The target was a DUF4242 domain-containing protein from Dethiobacter alkaliphilus; the chain used may be one domain of it. Its sequence was:
MPLFLIKRNFGKITDEQLGSKASTSKKVCSAMPGVTWVRSYLSLENDEKVTYCIYEAPDADTVAKQAKDAGLPADEVIPLEAEIDPDTVQ

The binder was a nanobody (VHH), whose three loops, CDR1 to CDR3, usually make most of the contact. Its starting sequence was:
QVQLVETGGGSVQAGDSLTLSCAASERIPSIIIMGWYRQVPGKEREPVAALQIKTGGTNYADSVEGRFTISRDNAKNTMYLRMSSLKPEDTAVYYCAALYREENGDSEFYWGQGTQVTVSS

Predicted complex (target, then binder):
Amino acid sequence: MPLFLIKRNFGKITDEQLGSKASTSKKVCSAMPGVTWVRSYLSLENDEKVTYCIYEAPDADTVAKQAKDAGLPADEVIPLEAEIDPDTVQ
Amino acid sequence: QVQLVETGGGSVQAGDSLTLSCAASERIPSIIIMGWYRQVPGKEREPVAALQIKTGGTNYADSVEGRFTISRDNAKNTMYLRMSSLKPEDTAVYYCAALYREENGDSEFYWGQGTQVTVSS
């Protein structure tokens, strides 16, 4: 299953508002066969909440549709080709 | 309080078709996704088909792609799952669900009580 990195700039929302959006995203993904939220990382960039989310999905269009339905930004959607794990590097 | 009621389950033979219906007791505003899940005893409930309300997109589990079709009749607050070419592996309790957005921005599921589908070889 392909992986995607999604950059999302939520602006200056509160932690509570971000939690609500994350809860909705989880519920949307639970309803969509073939879409899995793997994990996200939160960054504070100029006091704006920015997330870098890793999703499994069949294609970028499915990621974009999920974002629209969940009410989430999808400022960048980048296909990921491989995972590079230090433990497997020689 | 909104209730979802599934109907149309039953026992059929492999290769048969069956249509499940999911009726809401009242109109649900601000629906995000409607969908069908199924559960085999001893396993987790799994999503089968989803209808994304805003975009009109559909998603299907690989095991049912090309055989099942999800649709909705907005006028009757009813969602359907048309199942064709049924296999014994499709035997499960089928649940309908609707995810909606509350005015405060939170989201919640409404769930049906489930309807049994049994497919004999």

Complexes and verdicts alike came from computation: binding was judged on modelled structures and the scores of their interfaces, never at the bench. Residues were numbered sequentially along each chain, not by an antibody scheme.

The site lay mostly on helices of the target. One part was greasy, with Val28, Ala31, Met32 and Pro33. Around it stood positive charges (Lys27, Lys65, Lys68), a single acid, Asp69, and the small polar residues Ser20 and Thr24.

In the starting model, the binder's Ile33 (CDR1) sat against Val28, Ala31 and Met32. Leu99 (CDR3) covered Lys27 and Val28, and Phe109 (CDR3) lay on Lys27. Ser107 (CDR3) hydrogen-bonded to Thr24 through its side chain and to Lys27 through its backbone. In CDR2, Gln52 touched Met32 and Asp69, while Thr55 rested on Lys68.

## Mutant 1: I33V/T55S

Grafting I33V/T55S onto the parent sequence left its predicted grip on the target about unchanged, so the parent was kept. Binder Ile33 had touched Val28, Ala31 and Met32; the smaller valine kept only Val28. In CDR2, Ser55 moved from Lys68 to Lys65 and gained side-chain and backbone hydrogen bonds to Asp69. The losses and gains may have offset each other, but the pair was not separated.

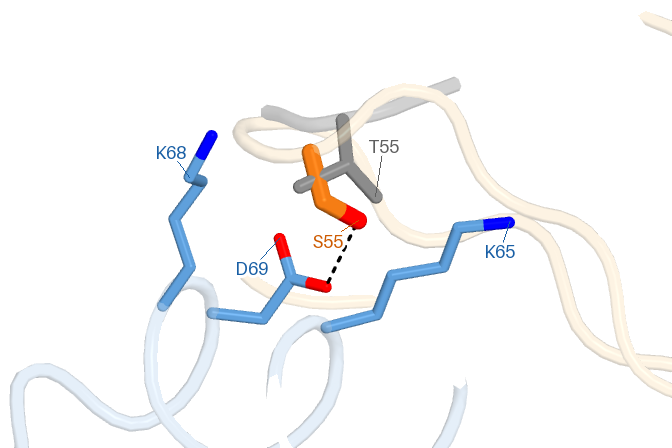
Close-up of T55S, with the old side chain in gray, the new one in orange, and the target's Lys65, Lys68 and Asp69 in blue. Each close-up shows one of several predicted models, with close polar atoms joined by dashes; a bond that most other predictions lack is treated as absent in the text.

## Mutant 2: L99Q

For binding to the target, L99Q was predicted to be strongly harmful, and the parent sequence stood. Leu99, in CDR3, had covered target Val28 and the side chain of Lys27. With glutamine there, the model could not settle on a reliable placement. A likely reason is polarity: glutamine is about as large as leucine, but its amide pays a cost when buried against a greasy surface.

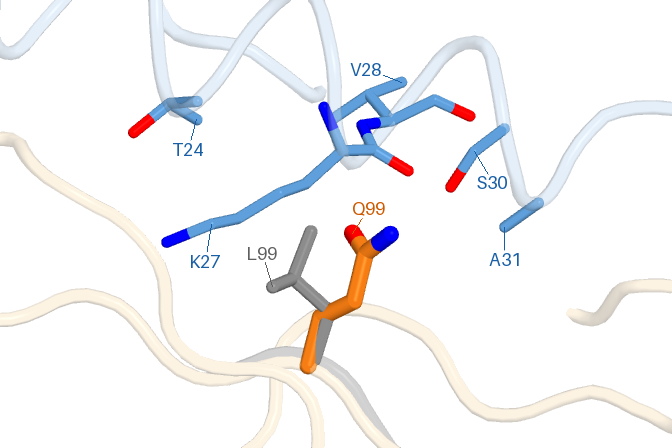
Close-up of L99Q laid onto the parent's pose, with the target's Thr24, Lys27, Val28, Ser30 and Ala31.

## Mutant 3: N59D

Scored the N59D variant; predicted verdict detrimental, and the parent sequence was retained. Asn59, at the end of CDR2, had only grazed Met32, Pro33 and Thr62 of the target. Aspartate is nearly the same size but carries a negative charge, and its position was modelled without confidence. The charge probably suited these uncharged neighbors less well than the neutral amide had.

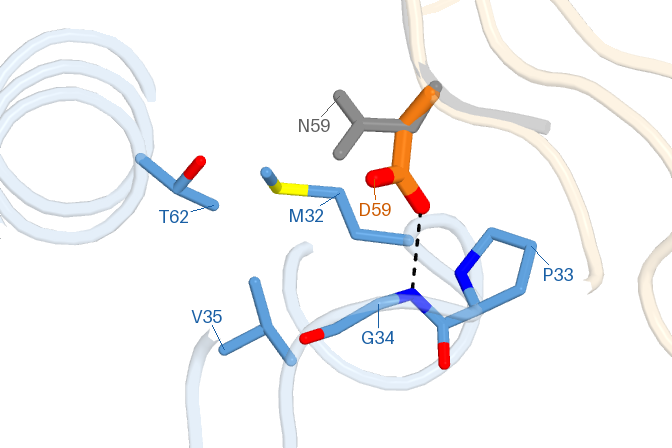
Close-up of N59D, with the target's Met32, Pro33, Gly34, Val35 and Thr62.

## Mutant 4: I32Q/L99Y

QC pass, mut I32Q/L99Y, predicted affinity flag: DOWN, by a wide margin. The parent sequence was unchanged. Binder Ile32 (CDR1) had rested on Asp69, and Leu99 on Lys27 and Val28; neither replacement was placed reliably. Tyrosine is bulkier than leucine and adds a hydroxyl, which may have fitted poorly at 99. Since both mutations came together, the blame could not be divided.

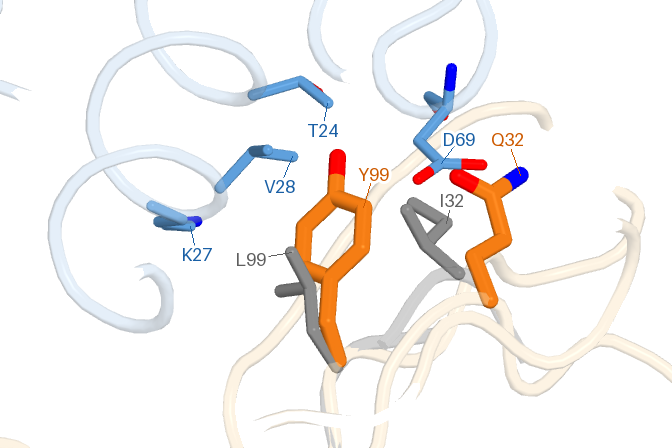
Close-up of L99Y and I32Q laid onto the parent's pose, with the target's Thr24, Lys27, Val28 and Asp69.

## Mutant 5: T55S/D106T

Grafting T55S/D106T onto the parent sequence improved its predicted grip on the target, and the double mutant became the new parent. Ser55 again sat by Lys65 and made side-chain and backbone hydrogen bonds to Asp69, where Thr55 had only rested on Lys68. The neighboring Lys54 added a backbone hydrogen bond to Asp69. In CDR3, Asp106 had hydrogen-bonded to target Ser20; Thr106 merely brushed it. The new bonds to Asp69 may have helped, but T55S had brought them in mutant 1 without a net gain, so the credit stayed shared.

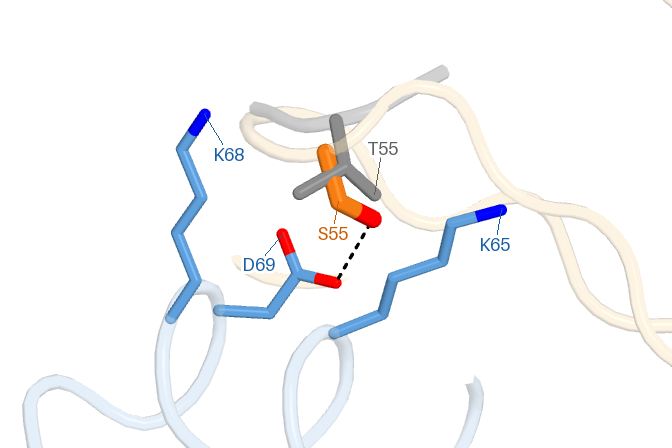
Close-up of T55S, with the target's Lys65, Lys68 and Asp69.

## Mutant 6: K54D/F109W

For binding to the target, K54D/F109W was predicted to be strongly harmful, so the parent sequence remained. Lys54 (CDR2) had lain along Lys68 and bonded to Asp69 through its backbone, while Phe109 (CDR3) had covered Lys27. Neither new side chain was positioned with confidence. K54D put a negative charge near the target's Asp69, a plausible source of repulsion, but this test could not isolate it from F109W.

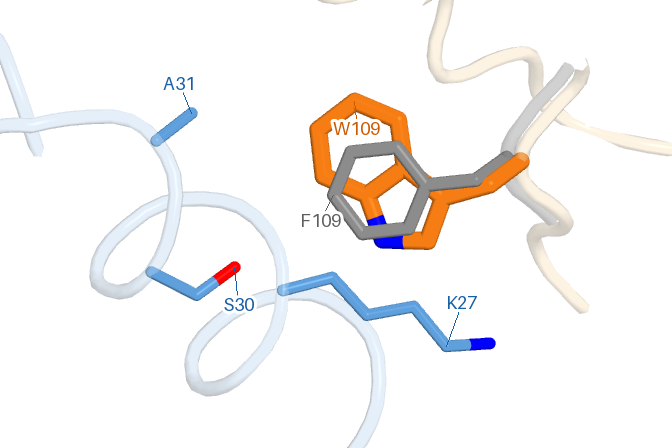
Close-up of F109W, with the target's Lys27, Ser30 and Ala31.

## Mutant 7: Q52L

Scored the Q52L variant; predicted verdict beneficial, and it became the parent sequence. Gln52 (CDR2) had touched Met32 and Asp69. Leu52 kept both and reached Lys65 as well, while Ala50 of the binder came to rest on Met32 and the backbone of Ile53 bonded to Asp69. Leucine's greasy side chain probably suited Met32 better than glutamine's amide did.

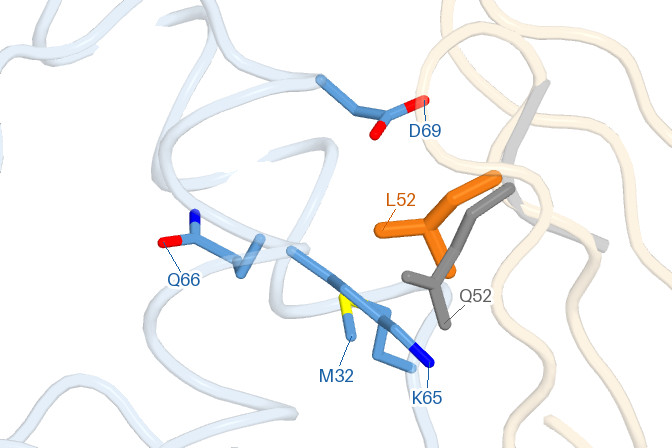
Close-up of Q52L, with the target's Met32, Lys65, Gln66 and Asp69.

## Mutant 8: G57Y/E108R

QC pass, mut G57Y/E108R, predicted affinity flag: DOWN, by a wide margin. The parent sequence was kept. Gly57 (CDR2) had only skimmed Lys65, whereas Tyr57 lay against Met32 and Pro33. Position 108 (CDR3) stayed a marginal neighbor of Lys27, now with a positive charge facing a positive one. The whole pose shifted, and Ile33, Tyr37 and Pro47 of the binder lost contacts with Met32 or Ala31. Tyrosine's bulk may have forced the shift, though E108R was not tested apart from it.

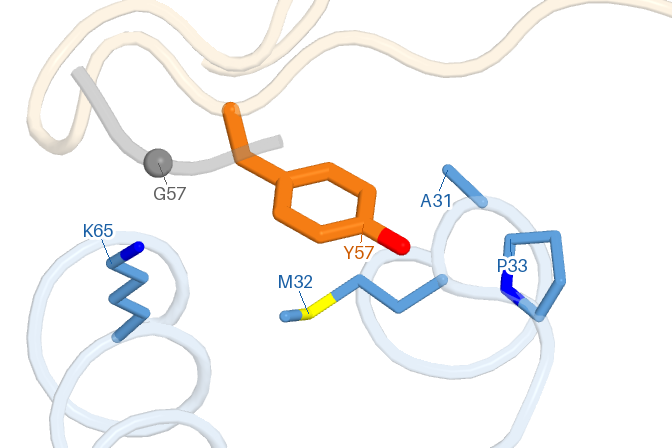
Close-up of G57Y, with the target's Ala31, Met32, Pro33 and Lys65.

## Mutant 9: G57E/R101L

Grafting G57E/R101L onto the parent sequence left its predicted grip on the target about the same, and the parent did not change. Glu57 formed a salt bridge with Lys65, but it also sat near the target's Asp61, which has the same negative charge. Arg101 (CDR3) had grazed Thr24, Asp69 and Ala70; Leu101 held no lasting contact. Attraction and repulsion around Glu57 may have partly cancelled.

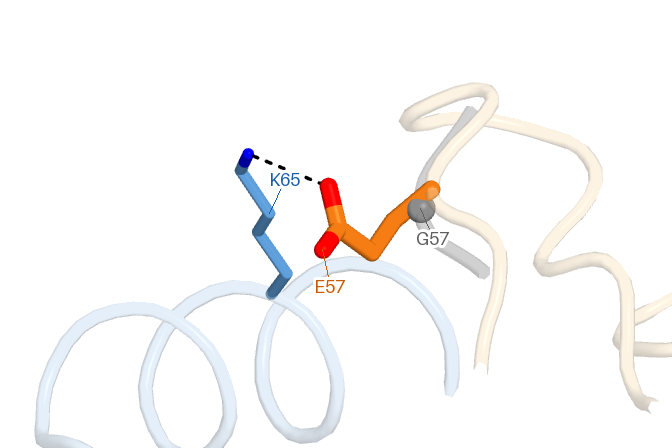
Close-up of G57E, with the target's Lys65.

## Mutant 10: I53K/S55Y

For binding to the target, I53K/S55Y was predicted to be strongly harmful, and the parent sequence stood. In CDR2, Ile53 had contributed a backbone hydrogen bond to Asp69, and Ser55 had bonded to Asp69 while resting on Lys65. Neither replacement found a dependable position. Tyrosine is far larger than serine and may have crowded this spot, but the added lysine was an equally open suspect.

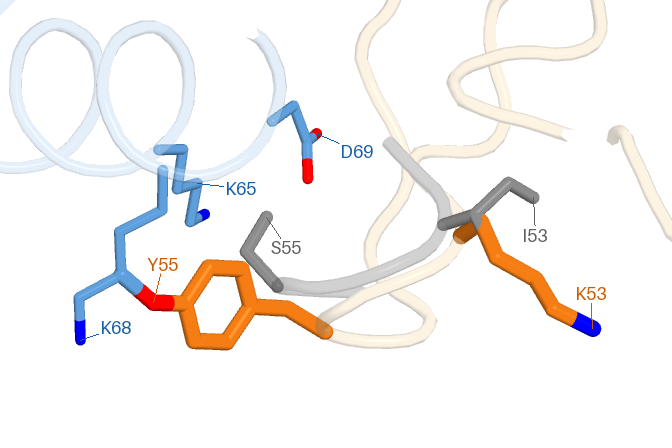
Close-up of S55Y and I53K, with the target's Lys65, Lys68 and Asp69.

## Mutant 11: G56E/F109D

Scored the G56E/F109D variant; predicted verdict strongly detrimental, with the parent sequence retained. Position 56 (CDR2) had no lasting contact with the target before or after. Phe109 had covered Lys27, and Asp109 left it bare, although Ser107 gained a side-chain hydrogen bond to that lysine. Ile33, Tyr37 and Pro47 of the binder also lost contacts with Met32 or Ala31. Losing the broad aromatic ring was the likelier cause, but the pair was not split.

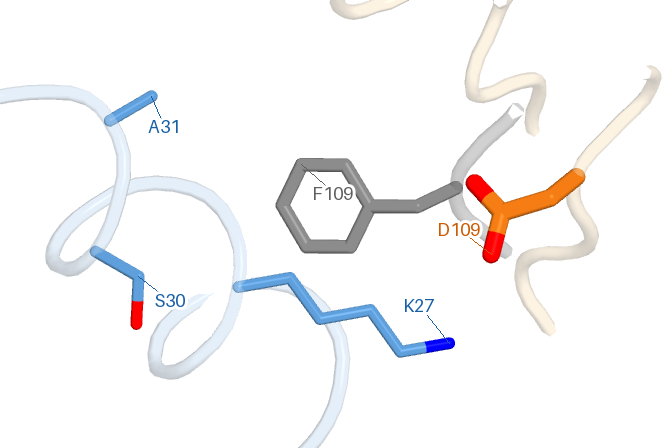
Close-up of F109D, with the target's Lys27, Ser30 and Ala31.

## Mutant 12: I33Y

QC pass, mut I33Y, predicted affinity flag: DOWN, by a wide margin. The parent sequence was unchanged. Ile33 (CDR1) had touched Ala31 and Met32; Tyr33 kept only Ala31. Binder Tyr37 lost its contact with Ala31, and Lys54 lost its packing against Asp69. Tyrosine was probably too large for the space isoleucine had filled.

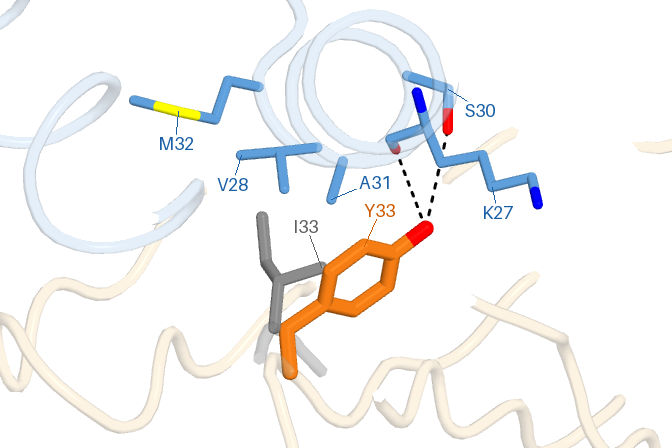
Close-up of I33Y, with the target's Lys27, Val28, Ser30, Ala31 and Met32.

## Mutant 13: L52G

Grafting L52G onto the parent sequence improved its predicted grip on the target, and Gly52 was carried forward. Leu52 had touched Met32, Lys65 and Asp69; glycine, without a side chain, only grazed Asp69. Elsewhere, binder Ile33 regained Val28 and Ser55 reached Lys68, while Asn59 lost a hydrogen bond to the backbone of Pro33. The contacts did not explain why removing the side chain should help.

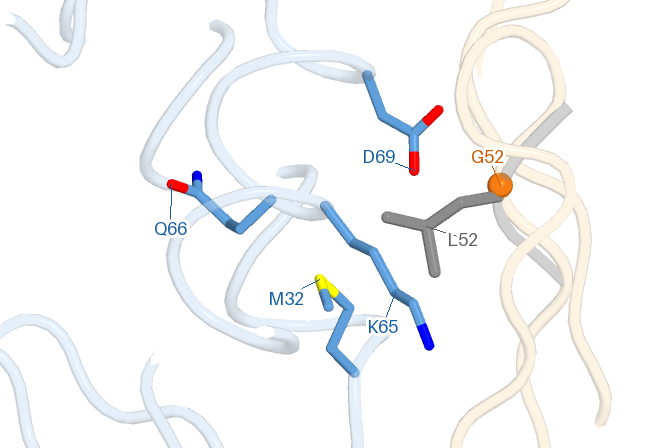
Close-up of L52G, with the target's Met32, Lys65, Gln66 and Asp69.

## Mutant 14: S55E

For binding to the target, S55E was predicted to be harmful, so the parent sequence remained. Ser55 had touched Lys65 and Lys68 and bonded to Asp69 through both side chain and backbone. Glu55 kept the two lysines, made a salt bridge with Lys68 and held the backbone bond, but lost the side-chain bond. Its negative charge near Asp69 may have cost more than the salt bridge returned.

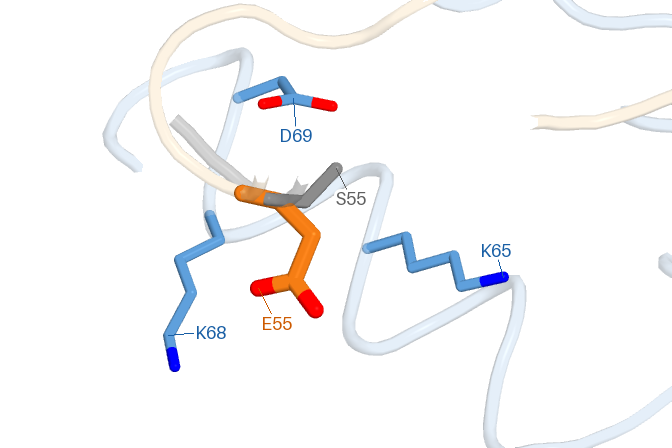
Close-up of S55E, with the target's Lys65, Lys68 and Asp69.

## Mutant 15: L99I

Scored the L99I variant; predicted verdict detrimental, and the parent sequence was kept. Ile99 still covered Lys27 and Val28, as Leu99 had. Nearby, however, binder Ile33 left Ala31 and Met32 for Asp69, and Ile53 lost its backbone bond to Asp69. The two side chains are equally greasy and equal in size, so their different branching was the probable issue.

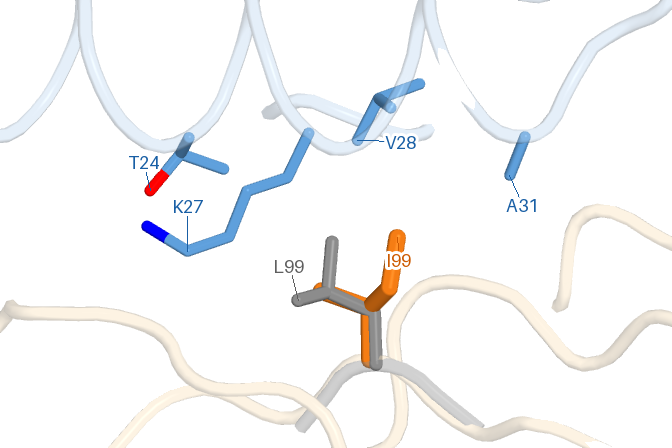
Close-up of L99I, with the target's Thr24, Lys27, Val28 and Ala31.

## Mutant 16: F109W

QC pass, mut F109W, predicted affinity flag: DOWN. The parent sequence stood. Trp109 kept Phe109's contact with Lys27 and added one with Ala31, yet binder Ile33 lost both Ala31 and Met32. The larger ring system may have taken room that Ile33 needed.

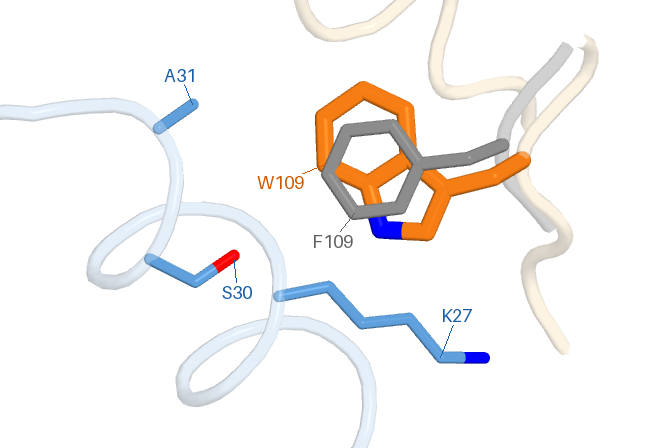
Close-up of F109W, with the target's Lys27, Ser30 and Ala31.

## Mutant 17: S107K

Grafting S107K onto the parent sequence greatly loosened its predicted grip on the target, and the parent was retained. Ser107 (CDR3) had hydrogen-bonded to Thr24 and, through its backbone, to Lys27. Lys107 could not be placed reliably. A long, positively charged side chain beside the target's Lys27 probably brought both crowding and repulsion.

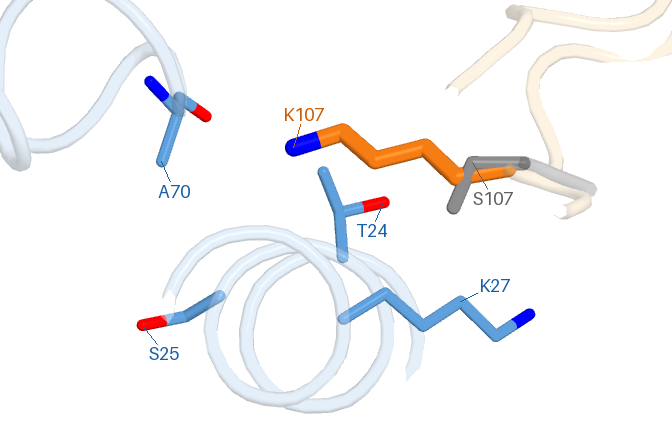
Close-up of S107K laid onto the parent's pose, with the target's Thr24, Ser25, Lys27 and Ala70.

## Mutant 18: G57S/L99I

For binding to the target, G57S/L99I was predicted to be harmful, and the parent sequence did not change. Ser57 settled against Lys65, which Gly57 had only skimmed. Ile99 kept Lys27 but lost Val28, and binder Ile33 again gave up Ala31. L99I had been unfavorable alone, which may account for the result; G57S did not visibly rescue it.

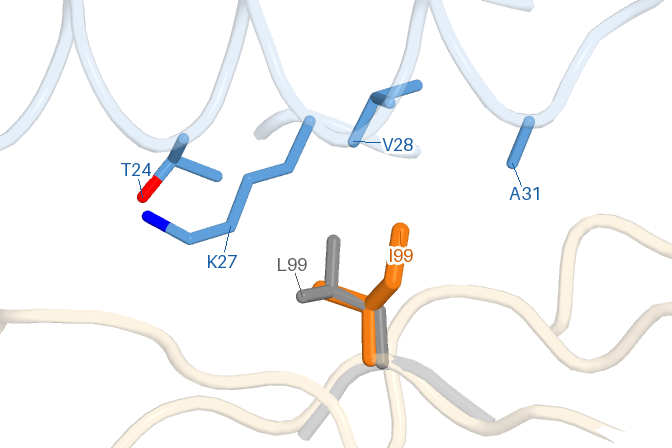
Close-up of L99I, with the target's Thr24, Lys27, Val28 and Ala31.

## Mutant 19: S55A

Scored the S55A variant; predicted verdict inconsequential, so Ser55 stayed in the parent sequence. Ala55 kept the contacts with Lys65 and Lys68 and the backbone bond to Asp69, losing only the side-chain bond. Binder Tyr37 gained contact with Ser30 and a hydrogen bond to the backbone of Ala31, which may have made up for that loss.

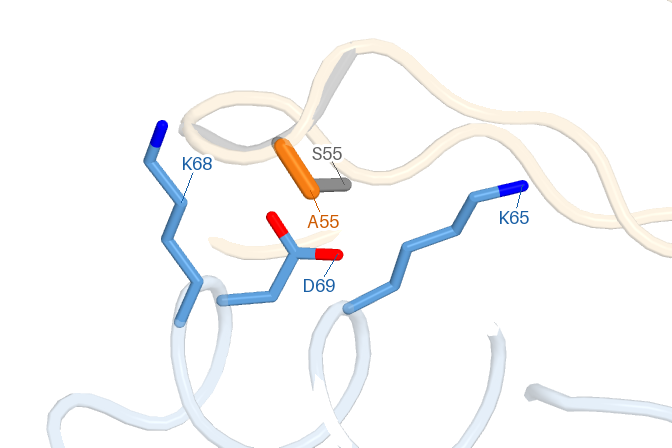
Close-up of S55A, with the target's Lys65, Lys68 and Asp69.

## Final design

The overall best was the parent sequence carrying T55S, D106T and, at position 52, glycine in place of the original glutamine. It was predicted to bind far better than the starting design, and its interface was modelled with confidence. Its sequence was:
QVQLVETGGGSVQAGDSLTLSCAASERIPSIIIMGWYRQVPGKEREPVAALGIKSGGTNYADSVEGRFTISRDNAKNTMYLRMSSLKPEDTAVYYCAALYREENGTSEFYWGQGTQVTVSS

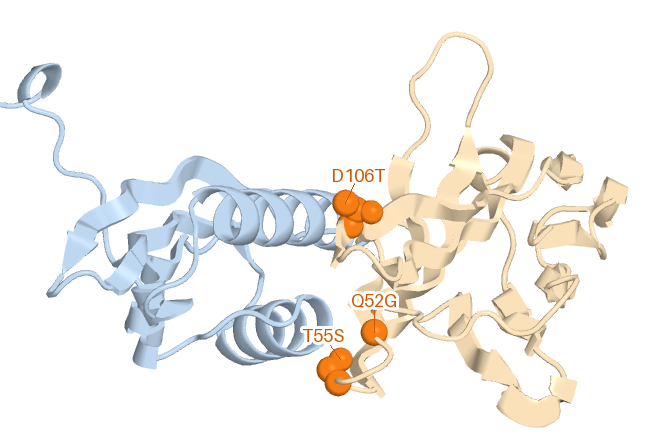
The whole final complex, with the target in pale blue, the binder in pale orange, and the side chains that differ from the start as orange spheres.

## What this target wants from a binder

The predictions favored a greasy core in the binder. Position 99 called for leucine over Lys27 and Val28: isoleucine was worse alone, glutamine much worse, and tyrosine failed in a pair. Position 33 suited isoleucine against Val28, Ala31 and Met32. Valine was tolerated alongside T55S, but tyrosine was strongly disfavored. At 109, phenylalanine over Lys27 was preferred to tryptophan, and aspartate failed in a pair.

Around that core, small side chains did well. Serine at 107 bonded to Thr24, and lysine there was strongly disfavored. At 55, serine and alanine were about equal, so the backbone bond to Asp69 seemed to matter more than the side-chain one; glutamate was worse, and tyrosine failed alongside I53K. At 52, leucine beat glutamine and glycine beat leucine, for reasons the contacts left open. Threonine at 106 was seen only together with T55S, so its own value remained uncertain.

The patterns to avoid were added negative charge near Asp69, added positive charge near Lys27, and bulk where a small or snugly fitted side chain already sat. Asparagine at 59 was also best left uncharged. A new contact or salt bridge was no guarantee of a gain: E55, W109 and the Y57 pair each added some and still fell behind.